# What does the H124 and Y89 face of a jujube protein ask of a nanobody?

Target, the DUF724 domain-containing protein 3-like from *Ziziphus jujuba* (possibly one domain of it): MANRVRPVVEICKKEEGSQEIYYQLGSILDAISNGNSNGQQYCKVEYRVRNADNTTSMVTEVVAASDIRPQPEPPATAEFSVSQKVNVYKNGGWRVGNVTAKVDQLNYIVRFLGSGNEEMFLRHSLRLHQDWVNGNWI

Starting binder, a nanobody: QVQLVESGGGLVQPGGSLRLSCAASRSIFNFYIMGWYRQAPGKERESVASHAWPLGPLYADSVKGRFTISRDNAKNTVYLQMNSLKPEDTAVYYCTTLDLVLDEKSWGQGTQVTVSS

Structure prediction before any mutation:
């Protein structure tokens, strides 16, 4: 018997204002195969957003399939170097930044590329930055 | 938010052991990060241990080799085994979790550990 679980995917998004690229975790609800208009593939996705009052809301959105990627399986990197490009989990998504300091075994300071703000994060909130290009991790 | 309840704290002599438990109010199968922090009176809260896939556990230098973080998904519980305890380990210990799918970070209310003769 095959168990069916909706896969968790990453949806590439751009933050309004800051222009930061981030990867929103979500699920595919439906594939919308309307290739007759221009060959573009679309998916209906759902994901959670955190509101200003610290509650969450479920959002449904139709996005281009090219904006969706699988969750990466990053290597088990023991530590990151200063200047290394990473993703940091914050505010419902993996945001792009660079390591500016290793504070101790558990904590790093990361600067976000878009805003330039620095903040301290647990090592486990960081992952190696990877790009999904033509179906391959780079 | 998930409720986290710590237990297993107490008074112990130097060199002794304690096992802290952190019971979650729902399944922990999808928890991405599980961690322990501690705070001594008048001190800043500090990270003690954390665990996430794929790297596994990490520890503060001050506890490495003495403390072990672990989980039991069937019991929805996260543990901190503390061996070779020192007076410097005296603090309130807090459990934390992060669920990436629900975008939910949770803290427990803490359990006191006192190491003294």
């Amino acid at each position: 018997m095959a168990n069916r679980v909706r896969p968790v995917v990453e949806i590439c998004k751009k933050e309004e204002g800051s222009q930061e690229i981030y990867y929103q975790l979500g699920s595919i609800l439906d594939a919308i195969s309307n290739g007759n208009s221009n060959g573009q593939q679309y998916c209906k996705v759902e994901y959670r957003v955190r509101n200003a009052d610290n509650t969450t809301s479920m959002v449904t959105e139709v996005v281009a399939a090219s904006d969706i990627r699988p969750q990466p399986e990053p290597p088990a990197t023991a530590e990151f170097s200063v200047s290394q490009k990473v993703n940091v989990y914050k505010n419902g998504g993996w945001r792009v930044g660079n390591v500016t300091a290793k504070v101790d075994q558990l904590n790093y300071i990361v600067r976000f590329l878009g805003s330039g703000n620095e903040e301290m994060f647990l090592r486990h909130s960081l992952r190696l930055h990877q790009d999904w290009v033509n179906g391959n991790w780079i | 938010q998930v409720q986290l309840v710590e237990s297993g704290g107490g008074l112990v002599q130097p060199g002794g052991s304690l096992r802290l438990s952190c019971a979650a109010s729902r399944s922990i199968f999808n928890f991405y990060i599980m961690g322990w922090y501690r705070q001594a009176p008048g001190k800043e809260r500090e990270s003690v241990a954390s665990h996430a896939w794929p790297l596994g556990p990490l520890y503060a230098d001050s506890v490495k080799g003495r403390f072990t973080i672990s989980r039991d998904n069937a019991k929805n519980t996260v543990y901190l085994q503390m061996n070779s305890l020192k007076p410097e380990d005296t603090a309130v210990y807090y459990c934390t979790t992060l669920d990436l799918v629900l975008d939910e970070k949770s803290w427990g209310q803490g359990t006191q550990v006192t190491v003294s003769s």

Where does this nanobody sit? Its CDR2 lies over the target's helix residues R123 and H124. Its CDR3 reaches the target's strand residues L25, R48, R50, Y89 and W94. Between them, the binder's S47 hydrogen-bonds to the target's N107. Numbering simply counts along each chain shown.

No laboratory measurements stand behind what follows: structures and binding effects alike are computed predictions. Each variant is compared with the incumbent, the best design so far.

## CDR2 over H124, CDR3 over Y89 and R50

What happens if A52->P, L55->Q and D103->G arrive together? In the incumbent, A52 touches the target's H124, and L55 covers A78, R123 and H124. D103 forms a salt bridge with the target's R50 and hydrogen bonds with R50, Y89 and G92.

Prediction: computed binding goes down sharply, and the incumbent stays. The model cannot place the variant reliably, so no new contacts can be read. One likely factor is that G103 has no negative charge to offer R50, though the three substitutions are not separated.

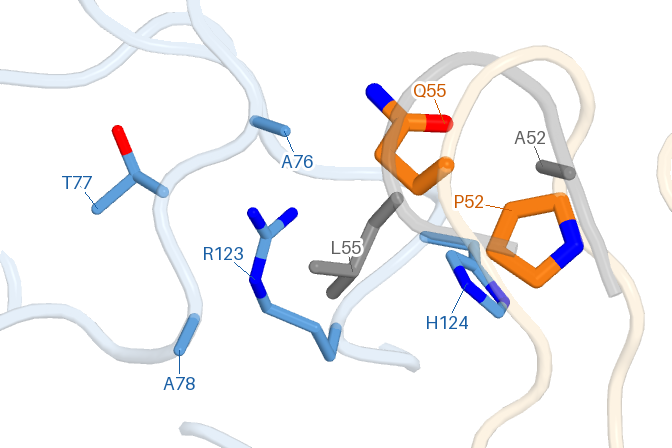
Close-up of L55->Q and A52->P, the variant laid onto the incumbent's pose, with old side chains gray, new ones orange and the target's A76, T77, A78, R123 and H124 blue. Dashes in these pictures mark polar contacts in a single prediction; the text goes by what most predictions agree on, which may be fewer bonds.

Could CDR1 and CDR2 take Y32->F with P54->L? Y32 rests against the target's W94, and P54 against its A76.

Prediction: the modelled interaction gets much weaker, and neither substitution is kept. Again the complex has no dependable placement. The contacts do not say why, or which substitution matters more.

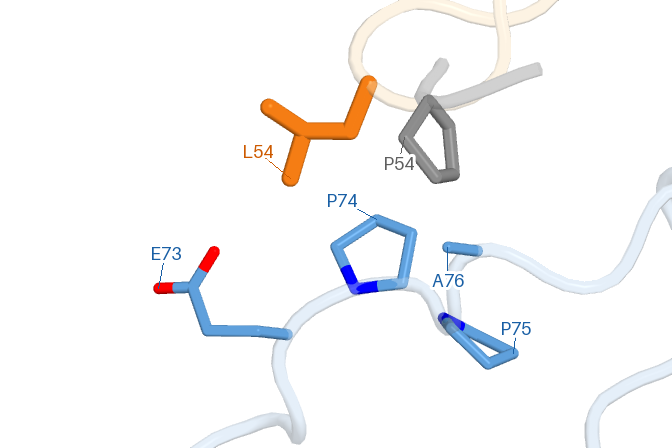
Close-up of P54->L, with the target's E73, P74, P75 and A76.

Now keep Y32->F, but pair it with S50->I and L100->S. Y32 still starts against the target's W94, and S50 hydrogen-bonds to H124. L100 sits among L25, Y89 and W94, and its backbone hydrogen-bonds to Y89. What follows?

Prediction: the trio is expected to hurt badly, so the incumbent holds. The model finds no trustworthy arrangement. Small, polar serine is probably a poor stand-in for leucine beside these largely nonpolar target residues, but the other two changes may contribute.

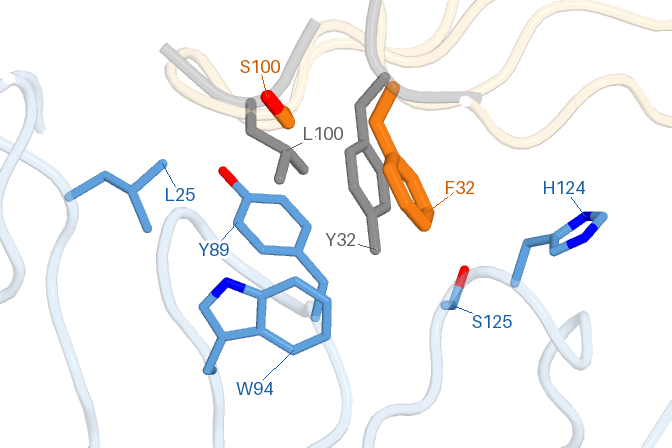
Close-up of L100->S and Y32->F, the variant laid onto the incumbent's pose, with the target's L25, Y89, W94, H124 and S125.

## The L106 edge and the Y89 patch

What if P54->K and L58->I come together in CDR2? P54 touches the target's A76, while L58 touches R123 and H124.

Prediction: computed binding goes up, and both substitutions join the incumbent. I58 keeps R123 and H124 and adds the target's Q105 and L106, while K54 finds no lasting partner. Elsewhere I33 loses S125, and L55 loses A78 and R123. The wider nonpolar contact at I58 may help, but the pair is not separated.

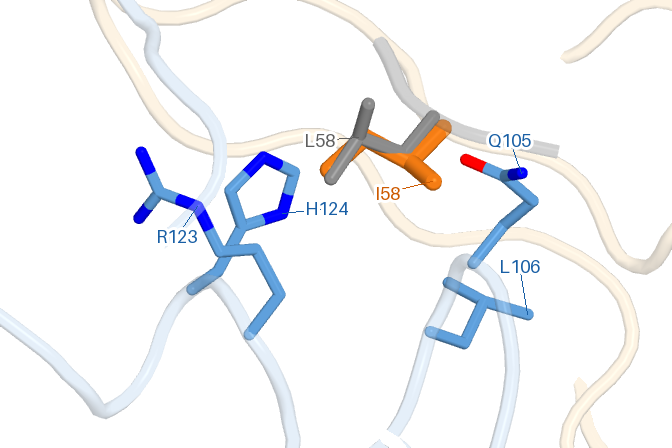
Close-up of L58->I, with the target's Q105, L106, R123 and H124.

Does the incumbent tolerate M34->V, I58->L and L100->Q? M34 has no lasting target contact. I58 covers the target's Q105, L106, R123 and H124, and L100 sits among L25, Y89 and W94.

Prediction: the modelled interaction gets weaker, and the incumbent is unchanged. The binder shifts. L58 gives up Q105, and Q100 keeps Y89 while hydrogen-bonding to N91 and S125. D103 loses its salt bridge with the target's R50, a plausible cost since opposite charges no longer pair.

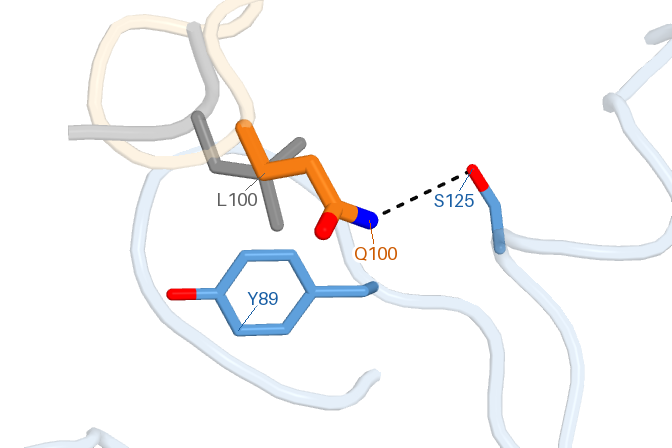
Close-up of L100->Q, the old binder laid onto the new pose, with the target's Y89 and S125.

What can one substitution, L98->I, do in CDR3? L98 rests against the target's Y89.

Prediction: it is expected to hurt, and by a large margin, so L98 stays. I98 still touches Y89, though neighboring L100 loses the target's L25. The two side chains match in size and polarity, and the contacts account poorly for so large a drop.

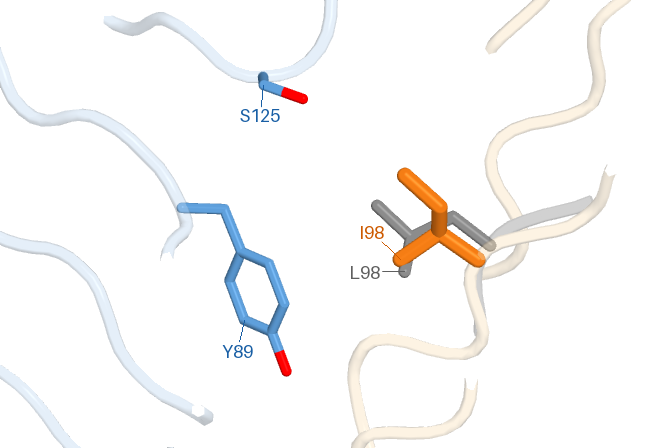
Close-up of L98->I, with the target's Y89 and S125.

## The CDR1 edge near V8

F31 in CDR1 has no lasting contact with the target. What does F31->P change on its own?

Prediction: the modelled interaction gets stronger, and P31 enters the incumbent. P31 just grazes the target's V8 and Q71, and I33 regains S125. Yet L100 loses L25, and D103 loses its hydrogen bond to the backbone of G92. With gains and losses this mixed, the contacts do not clearly explain the improvement.

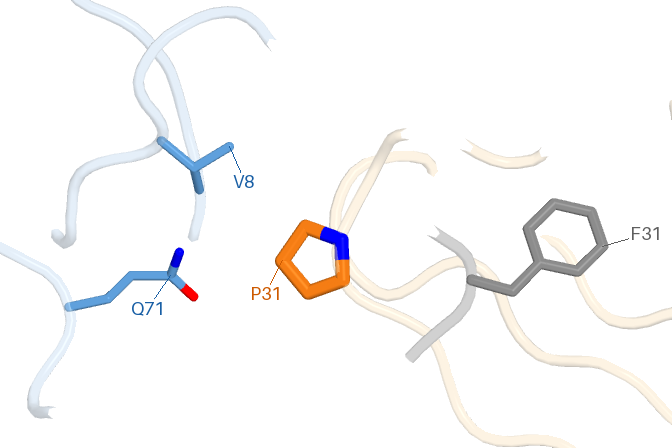
Close-up of F31->P, the old binder laid onto the new pose, with the target's V8 and Q71.

Suppose P31->E, L55->I and D99->S are made at once. P31 only grazes the target's V8 and Q71, L55 touches H124, and D99 lightly meets Y89.

Prediction: computed binding goes down a great deal, and all three are dropped. E31 and S99 hold no lasting contact, while I55 keeps H124. I33 loses the target's S125, but L100 gains W94 and D103 regains G92. These small exchanges leave the size of the fall unexplained.

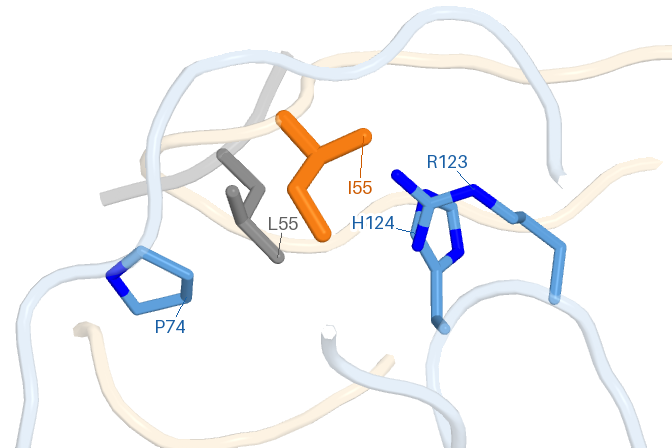
Close-up of L55->I, with the target's P74, R123 and H124.

Can S27->R and L100->N work as a pair? S27 has no lasting target contact. L100 touches the target's Y89, and its backbone hydrogen-bonds there too.

Prediction: a large loss is expected, and the incumbent remains. No reliable placement emerges. Polar asparagine probably suits the aromatic Y89 surface less well than leucine, but S27->R could also be responsible.

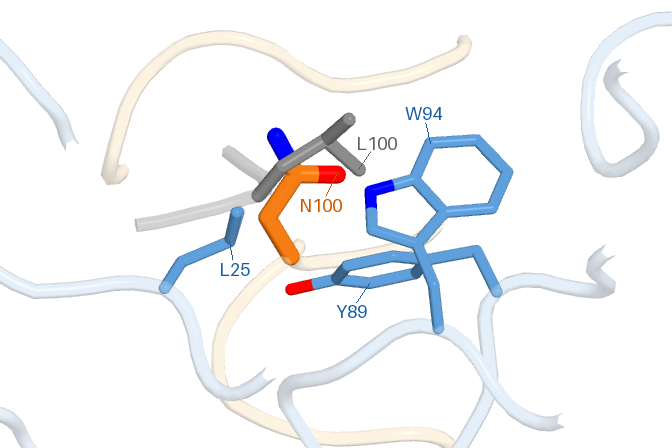
Close-up of L100->N, with the target's L25, Y89 and W94.

## R48, P74 and their neighbors

What do L55->E, Y59->W and L102->E do together? L55 touches the target's H124, Y59 skims Q105 and L106, and L102 lies against R48.

Prediction: computed binding goes up, and all three are carried forward. E55 touches the target's P74 as well as H124, and W59 still only skims its neighbors. E102 keeps R48 and adds a salt bridge to it. L100 regains L25, though I58 loses R123. The new pairing of opposite charges at R48 is a likely contributor, not a proven sole cause.

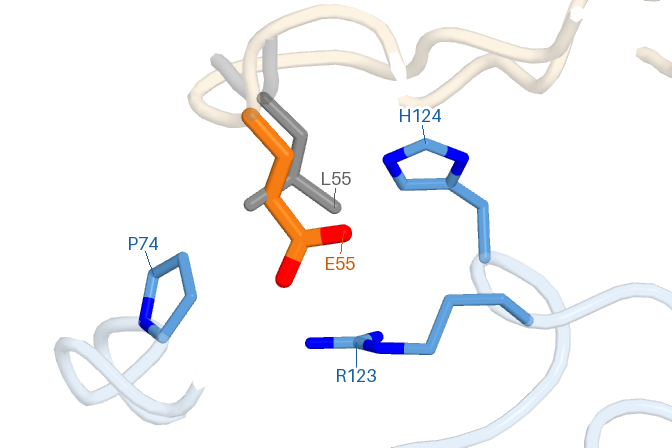
Close-up of L55->E, with the target's P74, R123 and H124.

Would F29->L, I58->V and E102->Y do as well? F29 touches the target's A2 and R4. I58 covers Q105, L106 and H124, and E102 has its salt bridge with R48.

Prediction: the modelled interaction gets weaker, so the incumbent stands. L29 loses its contacts, V58 adds R123, and Y102 still touches R48 but cannot form the salt bridge. That lost charge pairing may matter. S50 and D103 gain hydrogen bonds elsewhere, while L100 loses the target's L25.

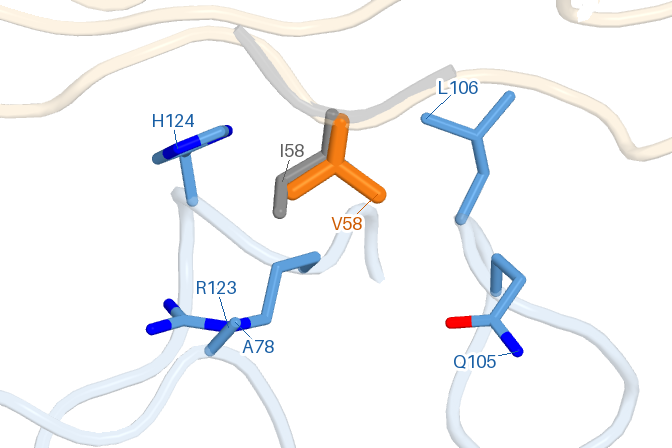
Close-up of I58->V, with the target's A78, Q105, L106, R123 and H124.

What of K54->Y, L100->F and E102->L? K54 now has a salt bridge with the target's E73 and touches P74. L100 sits among L25, Y89 and W94, and E102 pairs with R48.

Prediction: this trio is expected to hurt severely, and none of it is kept. Y54 keeps P74 and hydrogen-bonds to the backbone of H124. F100 keeps Y89 and W94 but not L25, and L102 still touches R48. Two salt bridges vanish with the charged side chains, a reasonable though unisolated explanation.

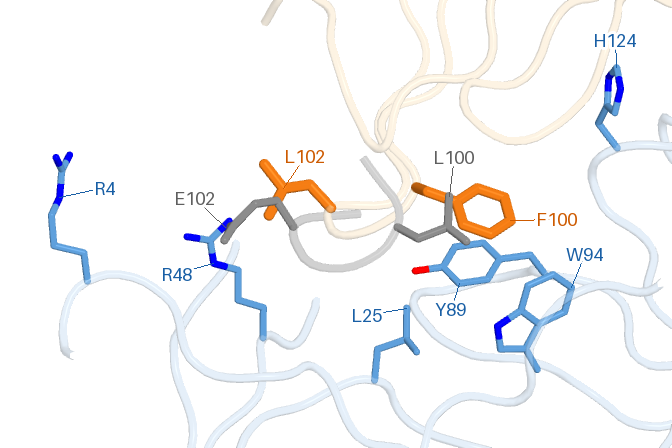
Close-up of L100->F and E102->L, with the target's R4, L25, R48, Y89, W94 and H124.

## R50, R48 and the H124 contacts

What if S27->L is joined by D103->K? S27 brushes the target's A2. D103 has a salt bridge with R50, a hydrogen bond to Y89, and contacts with N91 and G92.

Prediction: computed binding goes down steeply, and D103 remains. The variant cannot be placed with confidence. Lysine would bring positive charge toward the positively charged R50, a likely problem, although S27->L is not ruled out.

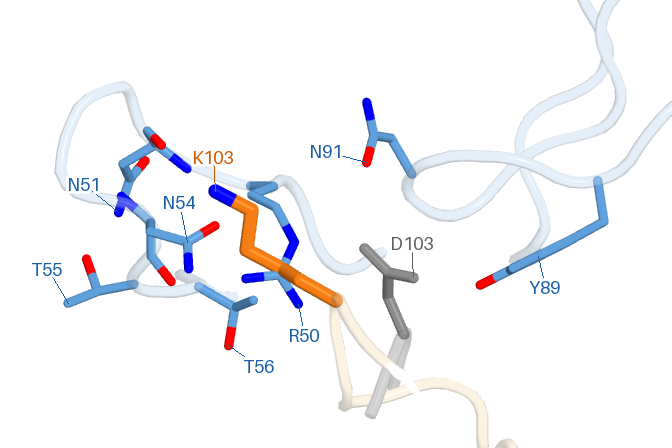
Close-up of D103->K, the variant laid onto the incumbent's pose, with the target's R50, N51, N54, T55, T56, Y89 and N91.

Could S50->N, G56->R and D99->I improve matters? S50 hydrogen-bonds to the target's H124, as does the backbone of G56. D99 forms a salt bridge with R4.

Prediction: the modelled interaction gets far weaker, and the incumbent is retained. N50 touches L122 and H124 and hydrogen-bonds to the backbone of R123 and H124, while R56 keeps its backbone bond. I99 loses the target's R4 altogether. Losing that charge pair may outweigh the gains, but the substitutions are not tested apart.

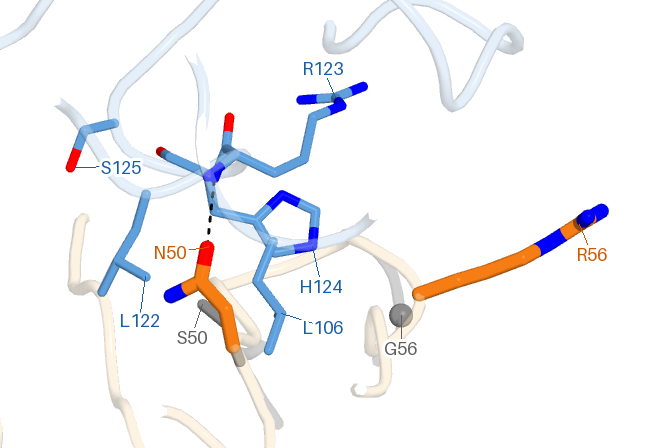
Close-up of S50->N and G56->R, with the target's L106, L122, R123, H124 and S125.

How much rests on E102, which touches the target's R48 and forms a salt bridge with it? Consider E102->G alone.

Prediction: this single substitution is expected to hurt greatly, so E102 stays. G102 has no lasting target contact, the binder shifts, and L100 loses L25 and Y89. E55 does gain a hydrogen bond to H124. Removing the negative charge that pairs with R48 is the likely root of the loss.

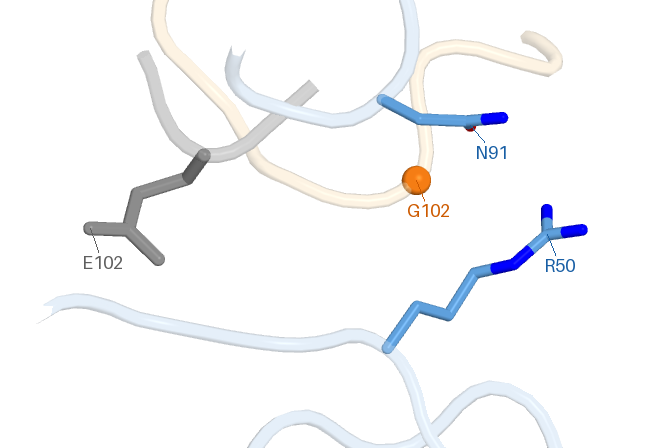
Close-up of E102->G, the old binder laid onto the new pose, with the target's R50 and N91.

Next, what do Y32->F, S50->T and G56->R do? Y32 now touches the target's M1, S50 hydrogen-bonds to H124, and the backbone of G56 does the same.

Prediction: computed binding goes down, though not drastically, and the incumbent is kept. F32 loses M1. T50 touches L106 and H124 without the hydrogen bond, while R56 keeps its backbone bond. The missing polar link at position 50 may contribute.

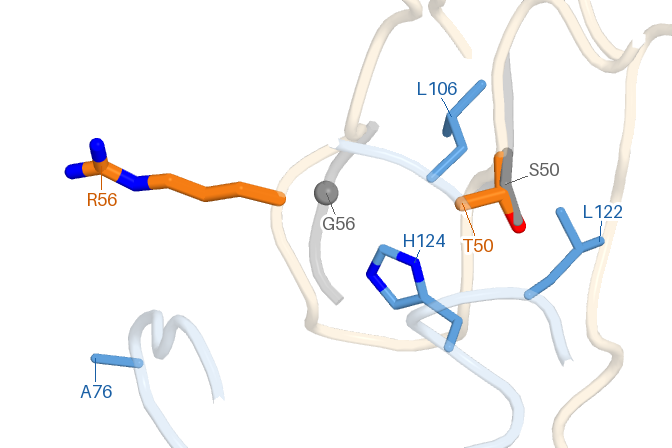
Close-up of S50->T and G56->R, with the target's A76, L106, L122 and H124.

And S50->A with L100->Q? S50 still hydrogen-bonds to the target's H124, and L100 still sits among L25, Y89 and W94.

Prediction: the modelled interaction gets much weaker, and both are rejected. No dependable pose results. Alanine cannot supply serine's side-chain hydrogen bond, and glutamine is polar where leucine is not; either may explain the loss.

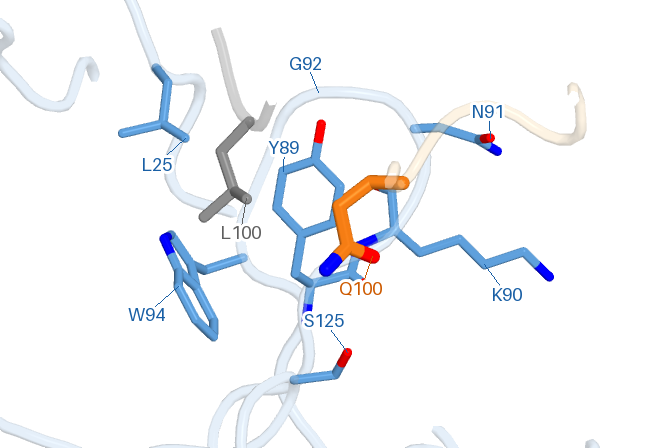
Close-up of L100->Q, the variant laid onto the incumbent's pose, with the target's L25, Y89, K90, N91, G92, W94 and S125.

## What this target wants from a binder

The overall best design is the incumbent carrying F31->P, P54->K, L55->E, L58->I, Y59->W and L102->E. Its computed binding is far better than the start's: QVQLVESGGGLVQPGGSLRLSCAASRSIFNPYIMGWYRQAPGKERESVASHAWKEGPIWADSVKGRFTISRDNAKNTVYLQMNSLKPEDTAVYYCTTLDLVEDEKSWGQGTQVTVSS

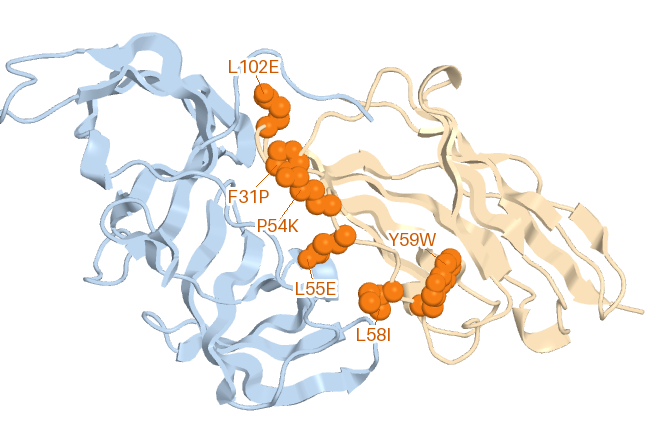
The whole final complex, target pale blue and binder pale orange, with the side chains that differ from the start as orange spheres.

The predictions favor acidic side chains in CDR3 facing the target's arginines: E102 toward R48 and D103 toward R50. The evidence is clearest for E102, since glycine there is costly on its own. Glycine and lysine at 103 fail only in company.

Beside them, leucine is favored at 98 and 100. L98->I alone is costly. At 100, serine, glutamine, asparagine and phenylalanine all appear in losing variants, never alone, so a nonpolar side chain of leucine's size is the cautious choice against L25, Y89 and W94.

In CDR2, serine at 50 is favored for its hydrogen bond to H124; isoleucine, asparagine, threonine and alanine all lose, each in company. Isoleucine at 58 suits the Q105 and L106 edge, while K54 can pair with E73 and E55 can touch P74 and H124. These three, like W59, arrive in mixed variants, so their separate worth is uncertain. In CDR1, proline at 31 helps on its own, for reasons the contacts leave open.

What to avoid, then? The predictions warn most clearly against removing the negative charge at 102 and against swapping L98 for isoleucine. More tentatively, they advise against polar side chains at 100 and positive charge at 103.